Q: What surface does this antibody Fv cover on its target, a dinitrogenase iron-molybdenum cofactor biosynthesis domain-containing protein from Thermococcaceae?

Target: MHIVVATTRGGLDDFVSQHFGRAQTFTVVDVDESGNITDVRVVPNPAHSAPRAAGIQAAQFCIDNGANAVIAGTFGPNASQVLQTAGIKFISVPPMMTVEQAIKTFLHEEL

Starting Fv: VH: EVQLVESGGGLVQPGGSLRLSCAASGFTSDLGPAHWVRQAPGKGLEWVAATSKSGSAITYADSVKGRFTISADTSKNTAYLQMNSLRAEDTAVYYCARTSPRVLGFFPYWGQGTLVTVSS VL: DIQMTQSPSSLSASVGDRVTITCRASQSVEDWLAWYQQKPGKAPKLLIYSASKLQSGVPSRFSGSRSGTDFTLTISSLQPEDFATYYCQQIHRGLTFGQGTKVEIK

Co-folded model of the target and the binder:
Amino acid sequence: MHIVVATTRGGLDDFVSQHFGRAQTFTVVDVDESGNITDVRVVPNPAHSAPRAAGIQAAQFCIDNGANAVIAGTFGPNASQVLQTAGIKFISVPPMMTVEQAIKTFLHEEL
Amino acid sequence: EVQLVESGGGLVQPGGSLRLSCAASGFTSDLGPAHWVRQAPGKGLEWVAATSKSGSAITYADSVKGRFTISADTSKNTAYLQMNSLRAEDTAVYYCARTSPRVLGFFPYWGQGTLVTVSS
Amino acid sequence: DIQMTQSPSSLSASVGDRVTITCRASQSVEDWLAWYQQKPGKAPKLLIYSASKLQSGVPSRFSGSRSGTDFTLTISSLQPEDFATYYCQQIHRGLTFGQGTKVEIK
């Protein structure tokens, strides 16, 4: 399972970014069938500096990279629509949750 | 079970400094970010600061920015609050609280608090 | 910043009474609100999280609900151990607590 989390610096101990579309980075977390984290990658968000439609561009980036789920503080209506149409689950979490905690919360809710 | 123990409170003059500690024990693998929450005598709760487990992500309340520094030592499961330039309005019981993924970013774990008194 | 306004600031009630405490957010906090109970000399205890979810080990007489920016904690039948001060907390933007509601014996 590929879970994409909006972040600033990135990594499991970074806070989840409040806004999905203009996050500085995405932290991409691979989780196996037992719920164990098997890989963590930090990638730049190509939409971070977009002049317009950052939410749509970020959502398309997640689609192109095979995301099964996306986590951020908030999703704009356009990003939400694109993710929903693509069948990608997207979850809002409060600020000051870390990537690792958000992943554990998501897995607990799905299990 | 998870236990949180604060220490380092005491009496200090205005302009002075104190360093608070919050040591976690028990099943600490489920613990999230550490938070400091204070309560002035007879008053309500006020959030002060938060740190991620490694100390790599940090946030402060506006009332303490520039005066307080939060930090963490993961090898000791301990968070710290360095309080400088203390003022009378900083007088409070200081609680350590920790989050858990089972209840999002809310606080299921609290210590018993340590009293800080800032008085001439 | 989001202000959380609790009402009433205090109330007197008898064992067995239905008690309702409200908390109003100055702007939307979605469902990211909790209720805590605090007894004198003790740390707060989490009762309700995400507006309406009951924390493990908390009696079912406690419940929470949301209507827009208004949040309600209800104790369906007050027990002797429920005399305490109650705080709401939002974690949507920053982290703020309400001023508290003291529930006293009549």
């Amino acid at each position: 399972m590929h879970i994409v989390v909006a972040t600033t610096r990135g990594g499991l101990d970074d806070f989840v970014s409040q806004h999905f579309g203009r996050a500085q980075t995405f932290t991409v977390v691979d989780v196996d069938e037992s719920g164990n984290i098997t890989d963590v990658r930090v990638v730049p968000n190509p939409a971070h500096s977009a002049p317009r439609a950052a939410g749509i561009q970020a959502a398309q980036f997640c689609i192109d990279n095979g995301a099964n789920a996306v986590i951020a503080g908030t999703f704009g209506p356009n990003a939400s629509q694109v993710l929903q149409t693509a069948g990608i689950k997207f979850i809002s979490v409060p600020p000051m949750m870390t990537v690792e905690q958000a992943i554990k919360t998501f897995l607990h809710e799905e299990l | 079970e998870v236990q949180l123990v604060e220490s380092g409170g005491g009496l200090v003059q205005p302009g002075g400094s104190l360093r608070l500690s919050c040591a976690a024990s028990g099943f600490t693998s489920d613990l999230g970010p550490a938070h400091w929450v204070r309560q002035a005598p007879g008053k309500g709760l006020e959030w002060v600061a938060a740190t991620s487990k490694s100390g790599s992500a940090i946030t402060y309340a506006d009332s303490v920015k520039g005066r307080f520094t939060i930090s963490a030592d993961t090898s000791k499961n301990t968070a710290y609050l360095q309080m400088n330039s203390l003022r009378a309005e900083d007088t409070a019981v200081y609680y350590c609280a920790r989050t858990s993924p089972r209840v999002l970013g809310f606080f299921p774990y609290w210590g018993q608090g340590t009293l800080v008194t800032v008085s001439s | 910043d989001i202000q959380m306004t609790q009402s009433p600031s205090s109330l007197s009630a008898s064992v067995g009474d239905r008690v309702t405490i409200t908390c109003r957010a100055s702007q939307s906090v979605e469902d990211w609100l909790a209720w805590y109970q605090q007894k004198p000399g003790k740390a707060p205890k989490l009762l309700i999280y995400s507006a309406s979810k009951l924390q493990s080990g908390v009696p079912s007489r406690f419940s929470g609900s949301r209507s827009g920016t208004d949040f309600t904690l209800t104790i369906s039948s007050l027990q002797p151990e429920d005399f305490a001060t109650y705080y709401c907390q939002q974690i949507h933007r920053g982290l703020t607590f309400g001023q508290g509601t003291k529930v006293e014996i009549k």

A: It spans the loop carrying Asp13 and Phe15, a largely hydrophobic stretch from Val93 to Thr98, and the helix bearing Gln101, Lys104 and Thr105. Numbering is sequential along each chain; binder residues are marked VH or VL, and all others are the target's. Every structure and outcome here is a computer prediction, not a measurement.

Q: What does VH Lys53Val + VH Ser56His + VL Trp32Lys do?

A: Predicted affinity is essentially unchanged, so the start remains the running best. VH Val53 keeps the backbone bond to Asp13, and VH His56 adds packing there. VL Lys32 trades some aromatic packing for hydrogen bonds to Gly73, Ser92 and Val93.

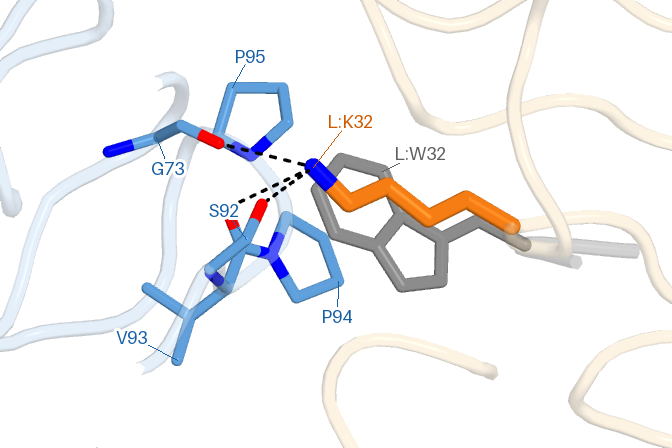
VL Trp32Lys near Gly73, Ser92, Val93 and Pro94, with the old side chain gray, the new one orange and target residues blue. The close-ups each come from a single predicted structure, whose polar contacts are dashed; the description keeps to bonds found in a majority of the models.

Q: And VH Gly55Glu?

A: It is predicted to bind more tightly and becomes the running best. This CDR-H2 glutamate only grazes Arg9 and Asp13, while VH Ser56 exchanges hydrogen bonds to Asp13 for packing. The contacts leave the gain unexplained.

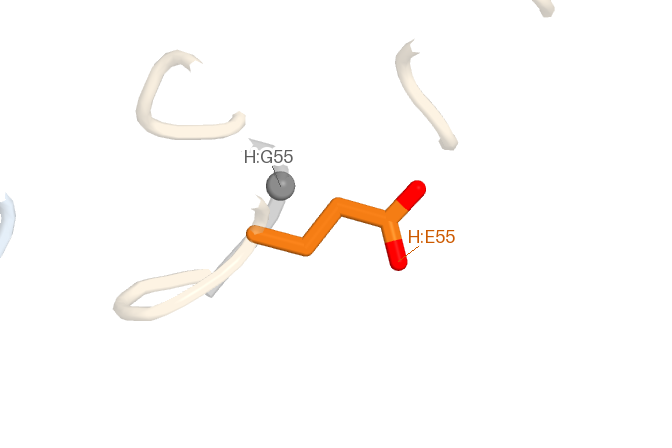
VH Gly55Glu, with no target residue near enough to draw.

Q: What about VH Pro101Leu, in CDR-H3?

A: Predicted affinity falls. Proline packs against Gln101 and Lys104 and makes a backbone bond to Thr105; leucine keeps only Gln101, suggesting a poorer fit to the helix. VH Ser29 and VH Asp30 also lose Lys104.

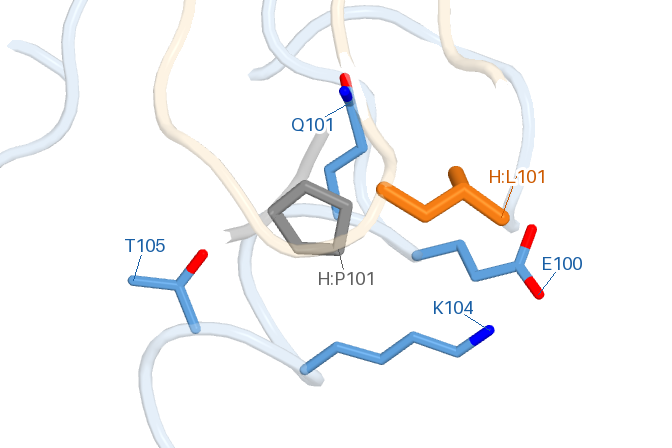
VH Pro101Leu beside Gln101, Lys104 and Thr105.

Q: How does VH Ser52His + VH Pro101Leu fare?

A: It is a far poorer predicted binder. Leucine alone costs less, which implicates the histidine. It packs against Asp13, Phe15 and Thr98 but gives up both of serine's hydrogen bonds to Asp13.

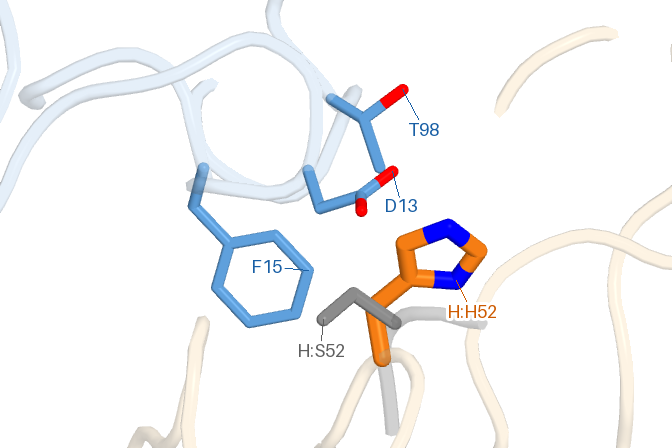
VH Ser52His beside Asp13, Phe15 and Thr98.

Q: And VH Ser56His alone?

A: It is computed to be neutral. Histidine keeps the Arg9 backbone bond and Asp13 packing, and adds a backbone bond to Asp13. There seems to be room for a ring here.

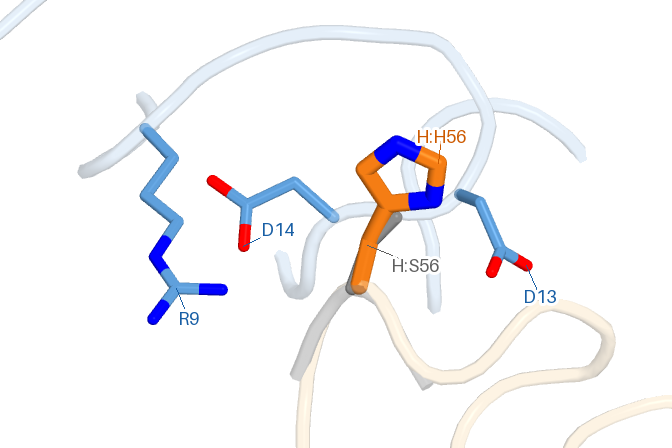
VH Ser56His near Arg9, Asp13 and Asp14.

Q: What comes of VH Pro33Leu + VH Ser54Asn?

A: Predicted affinity falls sharply. In CDR-H1, leucine keeps Phe15 but swaps Thr98 for Met96, which VH His35 loses. Asparagine trades a hydrogen bond to Asp13 for packing, and VH Ser52 loses one too. Neither substitution can be singled out.

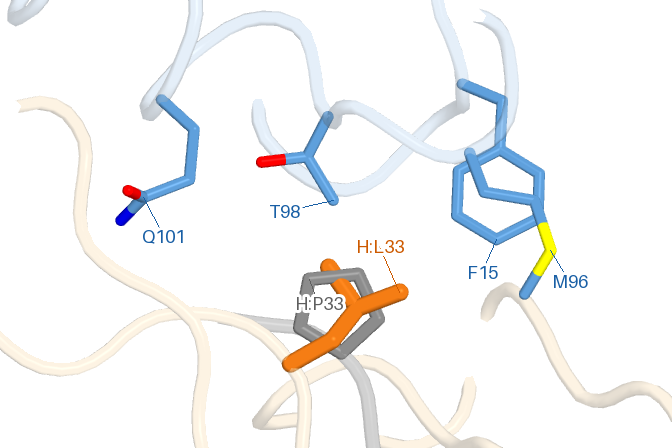
VH Pro33Leu among Phe15, Met96 and Thr98.

Q: What about VH Pro101His + VL Arg93Glu?

A: The pair is computed to be favorable and joins the running best. Histidine preserves proline's three helix contacts, though VH Ser29 and VH Asp30 lose Lys104, as with leucine. Neither residue at VL 93 steadily touches the target, so the source of the gain is unclear.

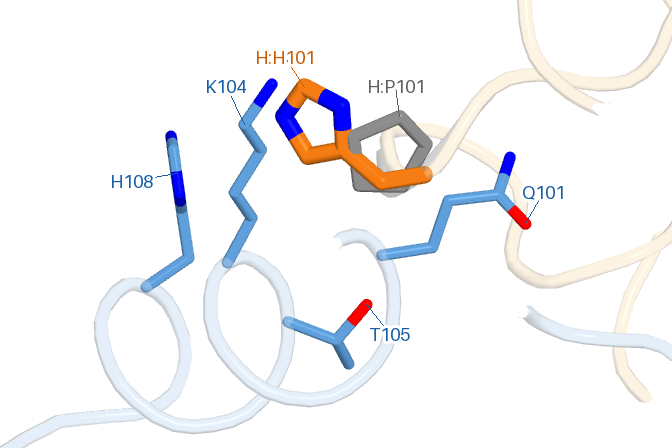
VH Pro101His beside Gln101, Lys104 and Thr105.

Q: And VH Ala57Tyr + VL His92Phe?

A: This variant is predicted to bind much more weakly. Tyrosine keeps Phe15 but loses Asp14, VH Ser52 loses a bond to Asp13, and VH Trp47 leaves Met96. VL 92 stays peripheral, so crowding by tyrosine is a plausible cause.

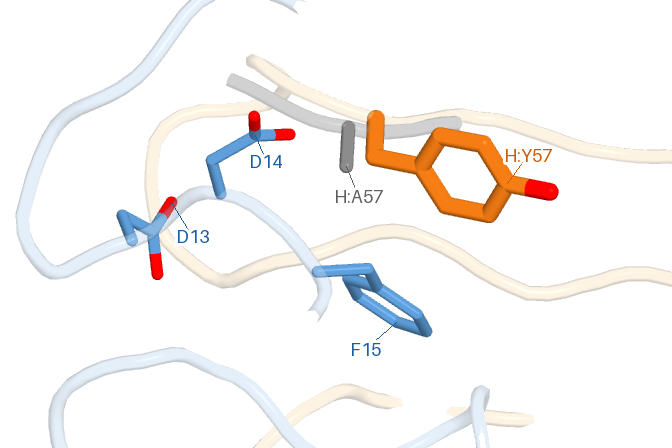
VH Ala57Tyr beside Asp13, Asp14 and Phe15.

Q: What does VH Ser56Thr + VH Leu104Val do?

A: Predicted affinity holds steady. Threonine adds hydrogen bonds to Arg9 and Asp13, while VH Ser54 loses one to Asp13. Valine keeps leucine's hydrophobic contacts with Pro94 and Met97 and reaches Phe106.

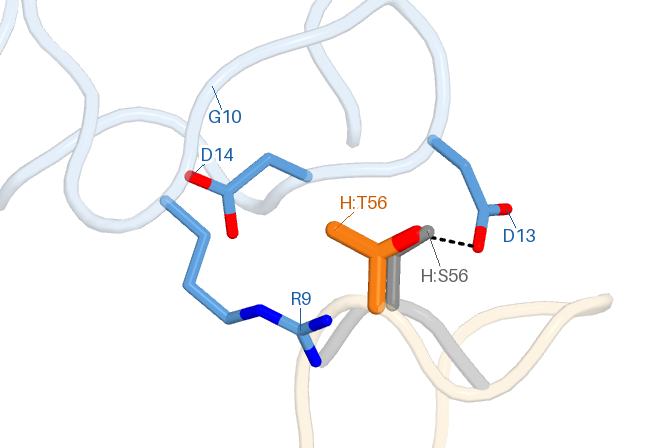
VH Ser56Thr near Arg9, Asp13 and Asp14.

Q: And VH Ser52Lys?

A: It is computed to be strongly unfavorable, despite placing a positive charge near acidic residues. Lysine loses serine's bond to the Asp13 side chain and forms no salt bridge. VH Pro33 loses Phe15 and VH Trp47 loses Met96, suggesting that the longer side chain displaces its neighbors.

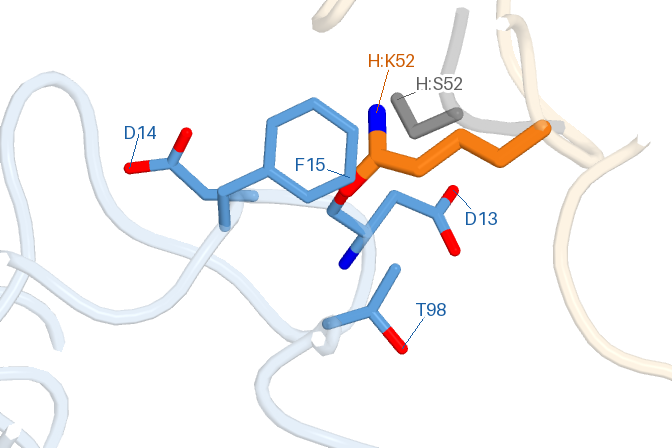
VH Ser52Lys among Asp13, Asp14, Phe15 and Thr98.

Q: How about VH Pro33Ser + VH Ser100Val?

A: This is a poorer predicted binder. Serine bonds to the Met96 backbone but gives up proline's packing on Phe15 and Thr98, probably a bad exchange on this surface. Valine only brushes Gln101, and VH Thr99 loses its bond to that residue.

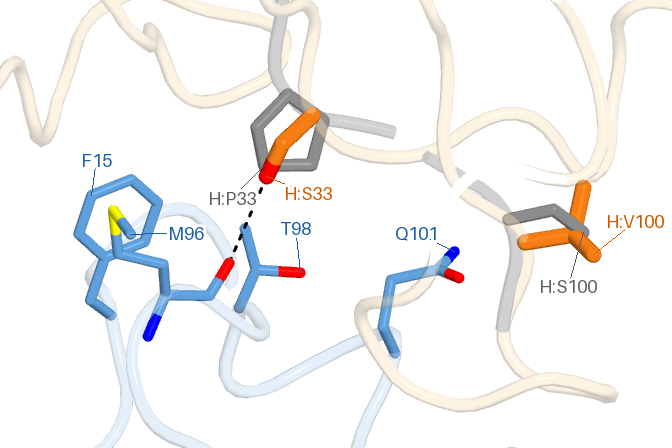
VH Pro33Ser + VH Ser100Val near Phe15, Met96, Thr98 and Gln101.

Q: And VH Ser100Asn?

A: Predicted affinity hardly moves. Like serine, asparagine scarcely reaches Gln101. The salt bridge from VH Asp30 to Lys104 returns without evident benefit.

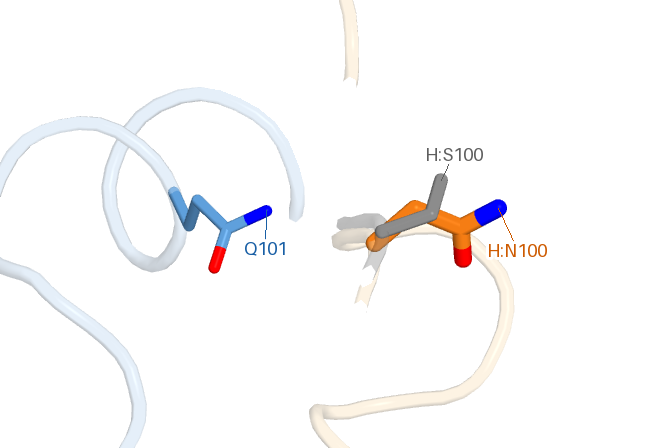
VH Ser100Asn near Gln101.

Q: What about VH Thr99Asp + VH Leu104Phe + VL His92Tyr?

A: The combination is computed to be unfavorable. Aspartate loses threonine's hydrogen bond to Gln101, and phenylalanine leaves Met97 for Thr105 and Glu109. Tyrosine gains contacts with Gln18 and Thr74, apparently too little to compensate.

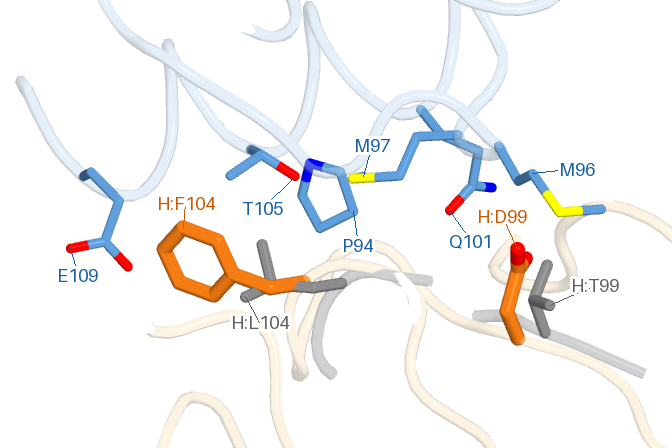
VH Leu104Phe + VH Thr99Asp near Pro94, Met97, Gln101, Thr105 and Glu109.

Q: And VH Ser54Asn + VH Leu104Lys + VL Trp32Arg?

A: Predicted affinity rises, and all three enter the running best. VH Lys104 leaves Pro94 and Met97 to pack on Thr105 and form a salt bridge with Glu109. VL Arg32 still covers Pro94 and donates hydrogen bonds to the Gly73 and Val93 backbones. VH Asn54 trades an Asp13 bond for packing, VH Lys53 pairs with Glu100, and VH His101 loses its Thr105 bond. Better charge matching may explain the gain, but no substitution is isolated.

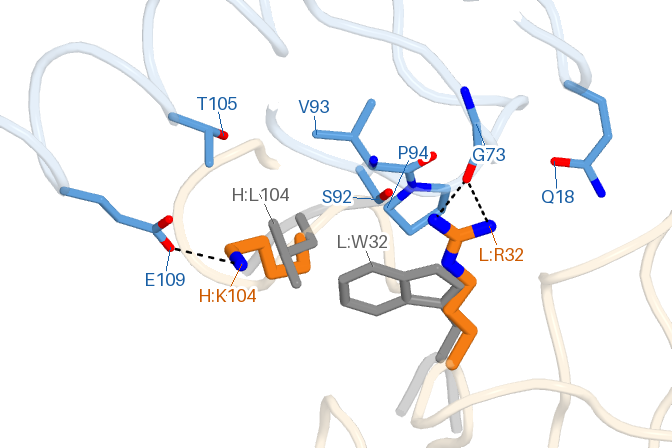
VL Trp32Arg + VH Leu104Lys near Gly73, Val93, Pro94, Thr105 and Glu109.

Q: What does VH Gly32Asn + VH Ser56Pro do?

A: It is predicted to bind far more weakly, in a shifted pose. VH 32 remains marginal, but proline loses all of serine's contacts with Arg9 and Asp13, and VH Ser52 loses its Asp13 bonds. Proline has no backbone NH and may distort CDR-H2.

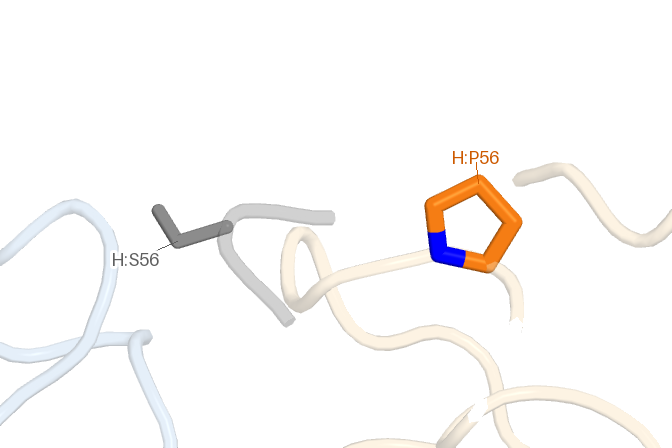
VH Ser56Pro, with the old binder laid onto the new pose and no target residue near enough to draw.

Q: And VH Ser52Lys + VH Arg102Thr + VH Lys104Thr?

A: Predicted affinity falls steeply, and no reliable binding mode emerges, so new contacts cannot be read. The variant removes the serine that holds Asp13 and the lysine that pairs with Glu109; VH Arg102 has no stable contact to lose. VH Ser52Lys is costly even alone.

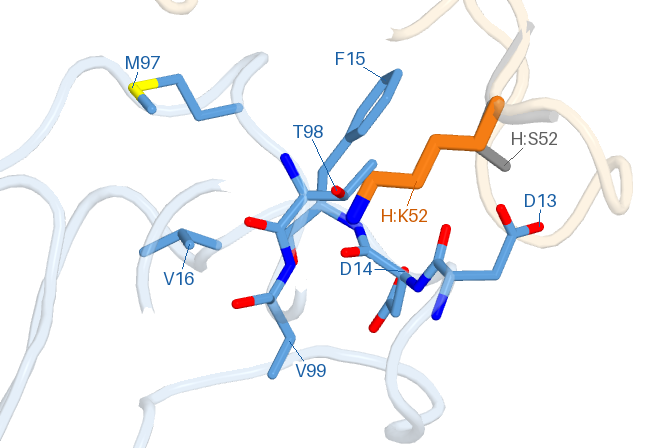
VH Ser52Lys, laid onto the earlier design's pose, near Asp13, Asp14, Phe15 and Thr98.

Q: What about VH Ser52Asp + VH Lys104Gln + VL Ile91Pro?

A: It is a much poorer predicted binder, and its placement is uncertain. Aspartate could repel Asp13, glutamine cannot form the Glu109 salt bridge, and proline replaces an isoleucine that packs on Pro94. Any of these may contribute.

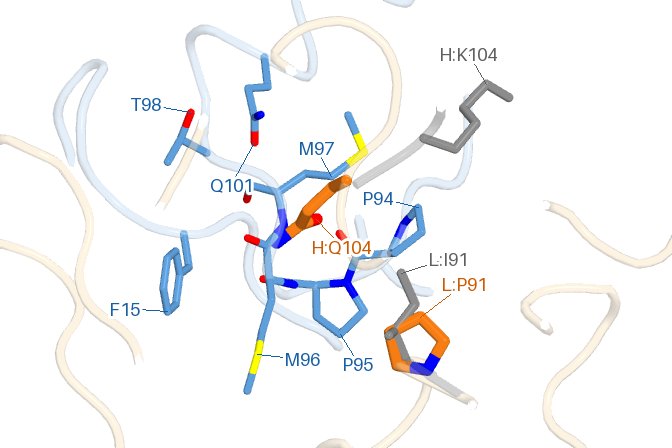
VH Lys104Gln + VL Ile91Pro, laid onto the earlier design's pose, near Pro94, Met96 and Met97.

Q: Which design is best overall?

A: The one carrying VH Ser54Asn + VH Gly55Glu + VH Pro101His + VH Leu104Lys + VL Trp32Arg + VL Arg93Glu. It is predicted to bind far more tightly than the start, with a confidently modelled interface.

Its sequence: VH: EVQLVESGGGLVQPGGSLRLSCAASGFTSDLGPAHWVRQAPGKGLEWVAATSKNESAITYADSVKGRFTISADTSKNTAYLQMNSLRAEDTAVYYCARTSHRVKGFFPYWGQGTLVTVSS VL: DIQMTQSPSSLSASVGDRVTITCRASQSVEDRLAWYQQKPGKAPKLLIYSASKLQSGVPSRFSGSRSGTDFTLTISSLQPEDFATYYCQQIHEGLTFGQGTKVEIK

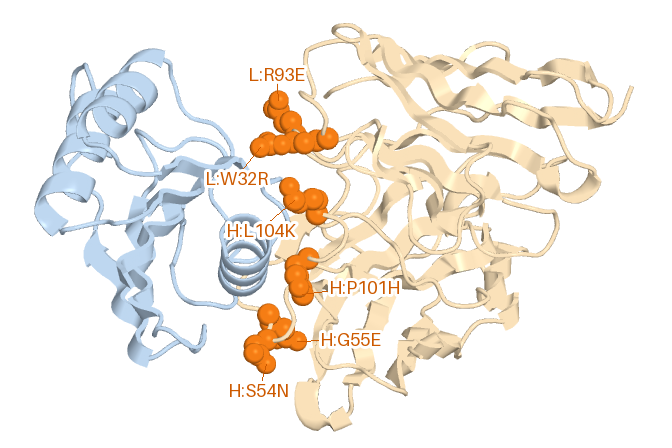
The final complex, with the target pale blue, the binder pale orange and side chains that differ from the start as orange spheres.

Q: So what does this target want from a binder?

A: The predictions favor a CDR-H2 that surrounds Asp13 with hydrogen bonds, anchored by small, polar VH Ser52. VH 56 accepts serine, threonine or histidine. Compact VH Pro33 and VH Ala57 suit Phe15, while VH Trp47 and VL Ile91 give hydrophobic cover to Met96 and Pro94. On the helix, the predictions favor VH Thr99 bonding to Gln101, with histidine or proline at VH 101. Positive side chains at VH 104 and VL 32 suit Glu109 and the nearby strand and loop backbone, respectively, though they improve the prediction only as part of a group. VH Glu55 is favored for reasons the contacts do not show.

The clearest things to avoid are bulk at VH 52 and leucine at VH 101. Aspartate at VH 52 or VH 99, replacement of VH Pro33, proline at VH 56 and tyrosine at VH 57 are also suspect, although each appears only alongside other substitutions.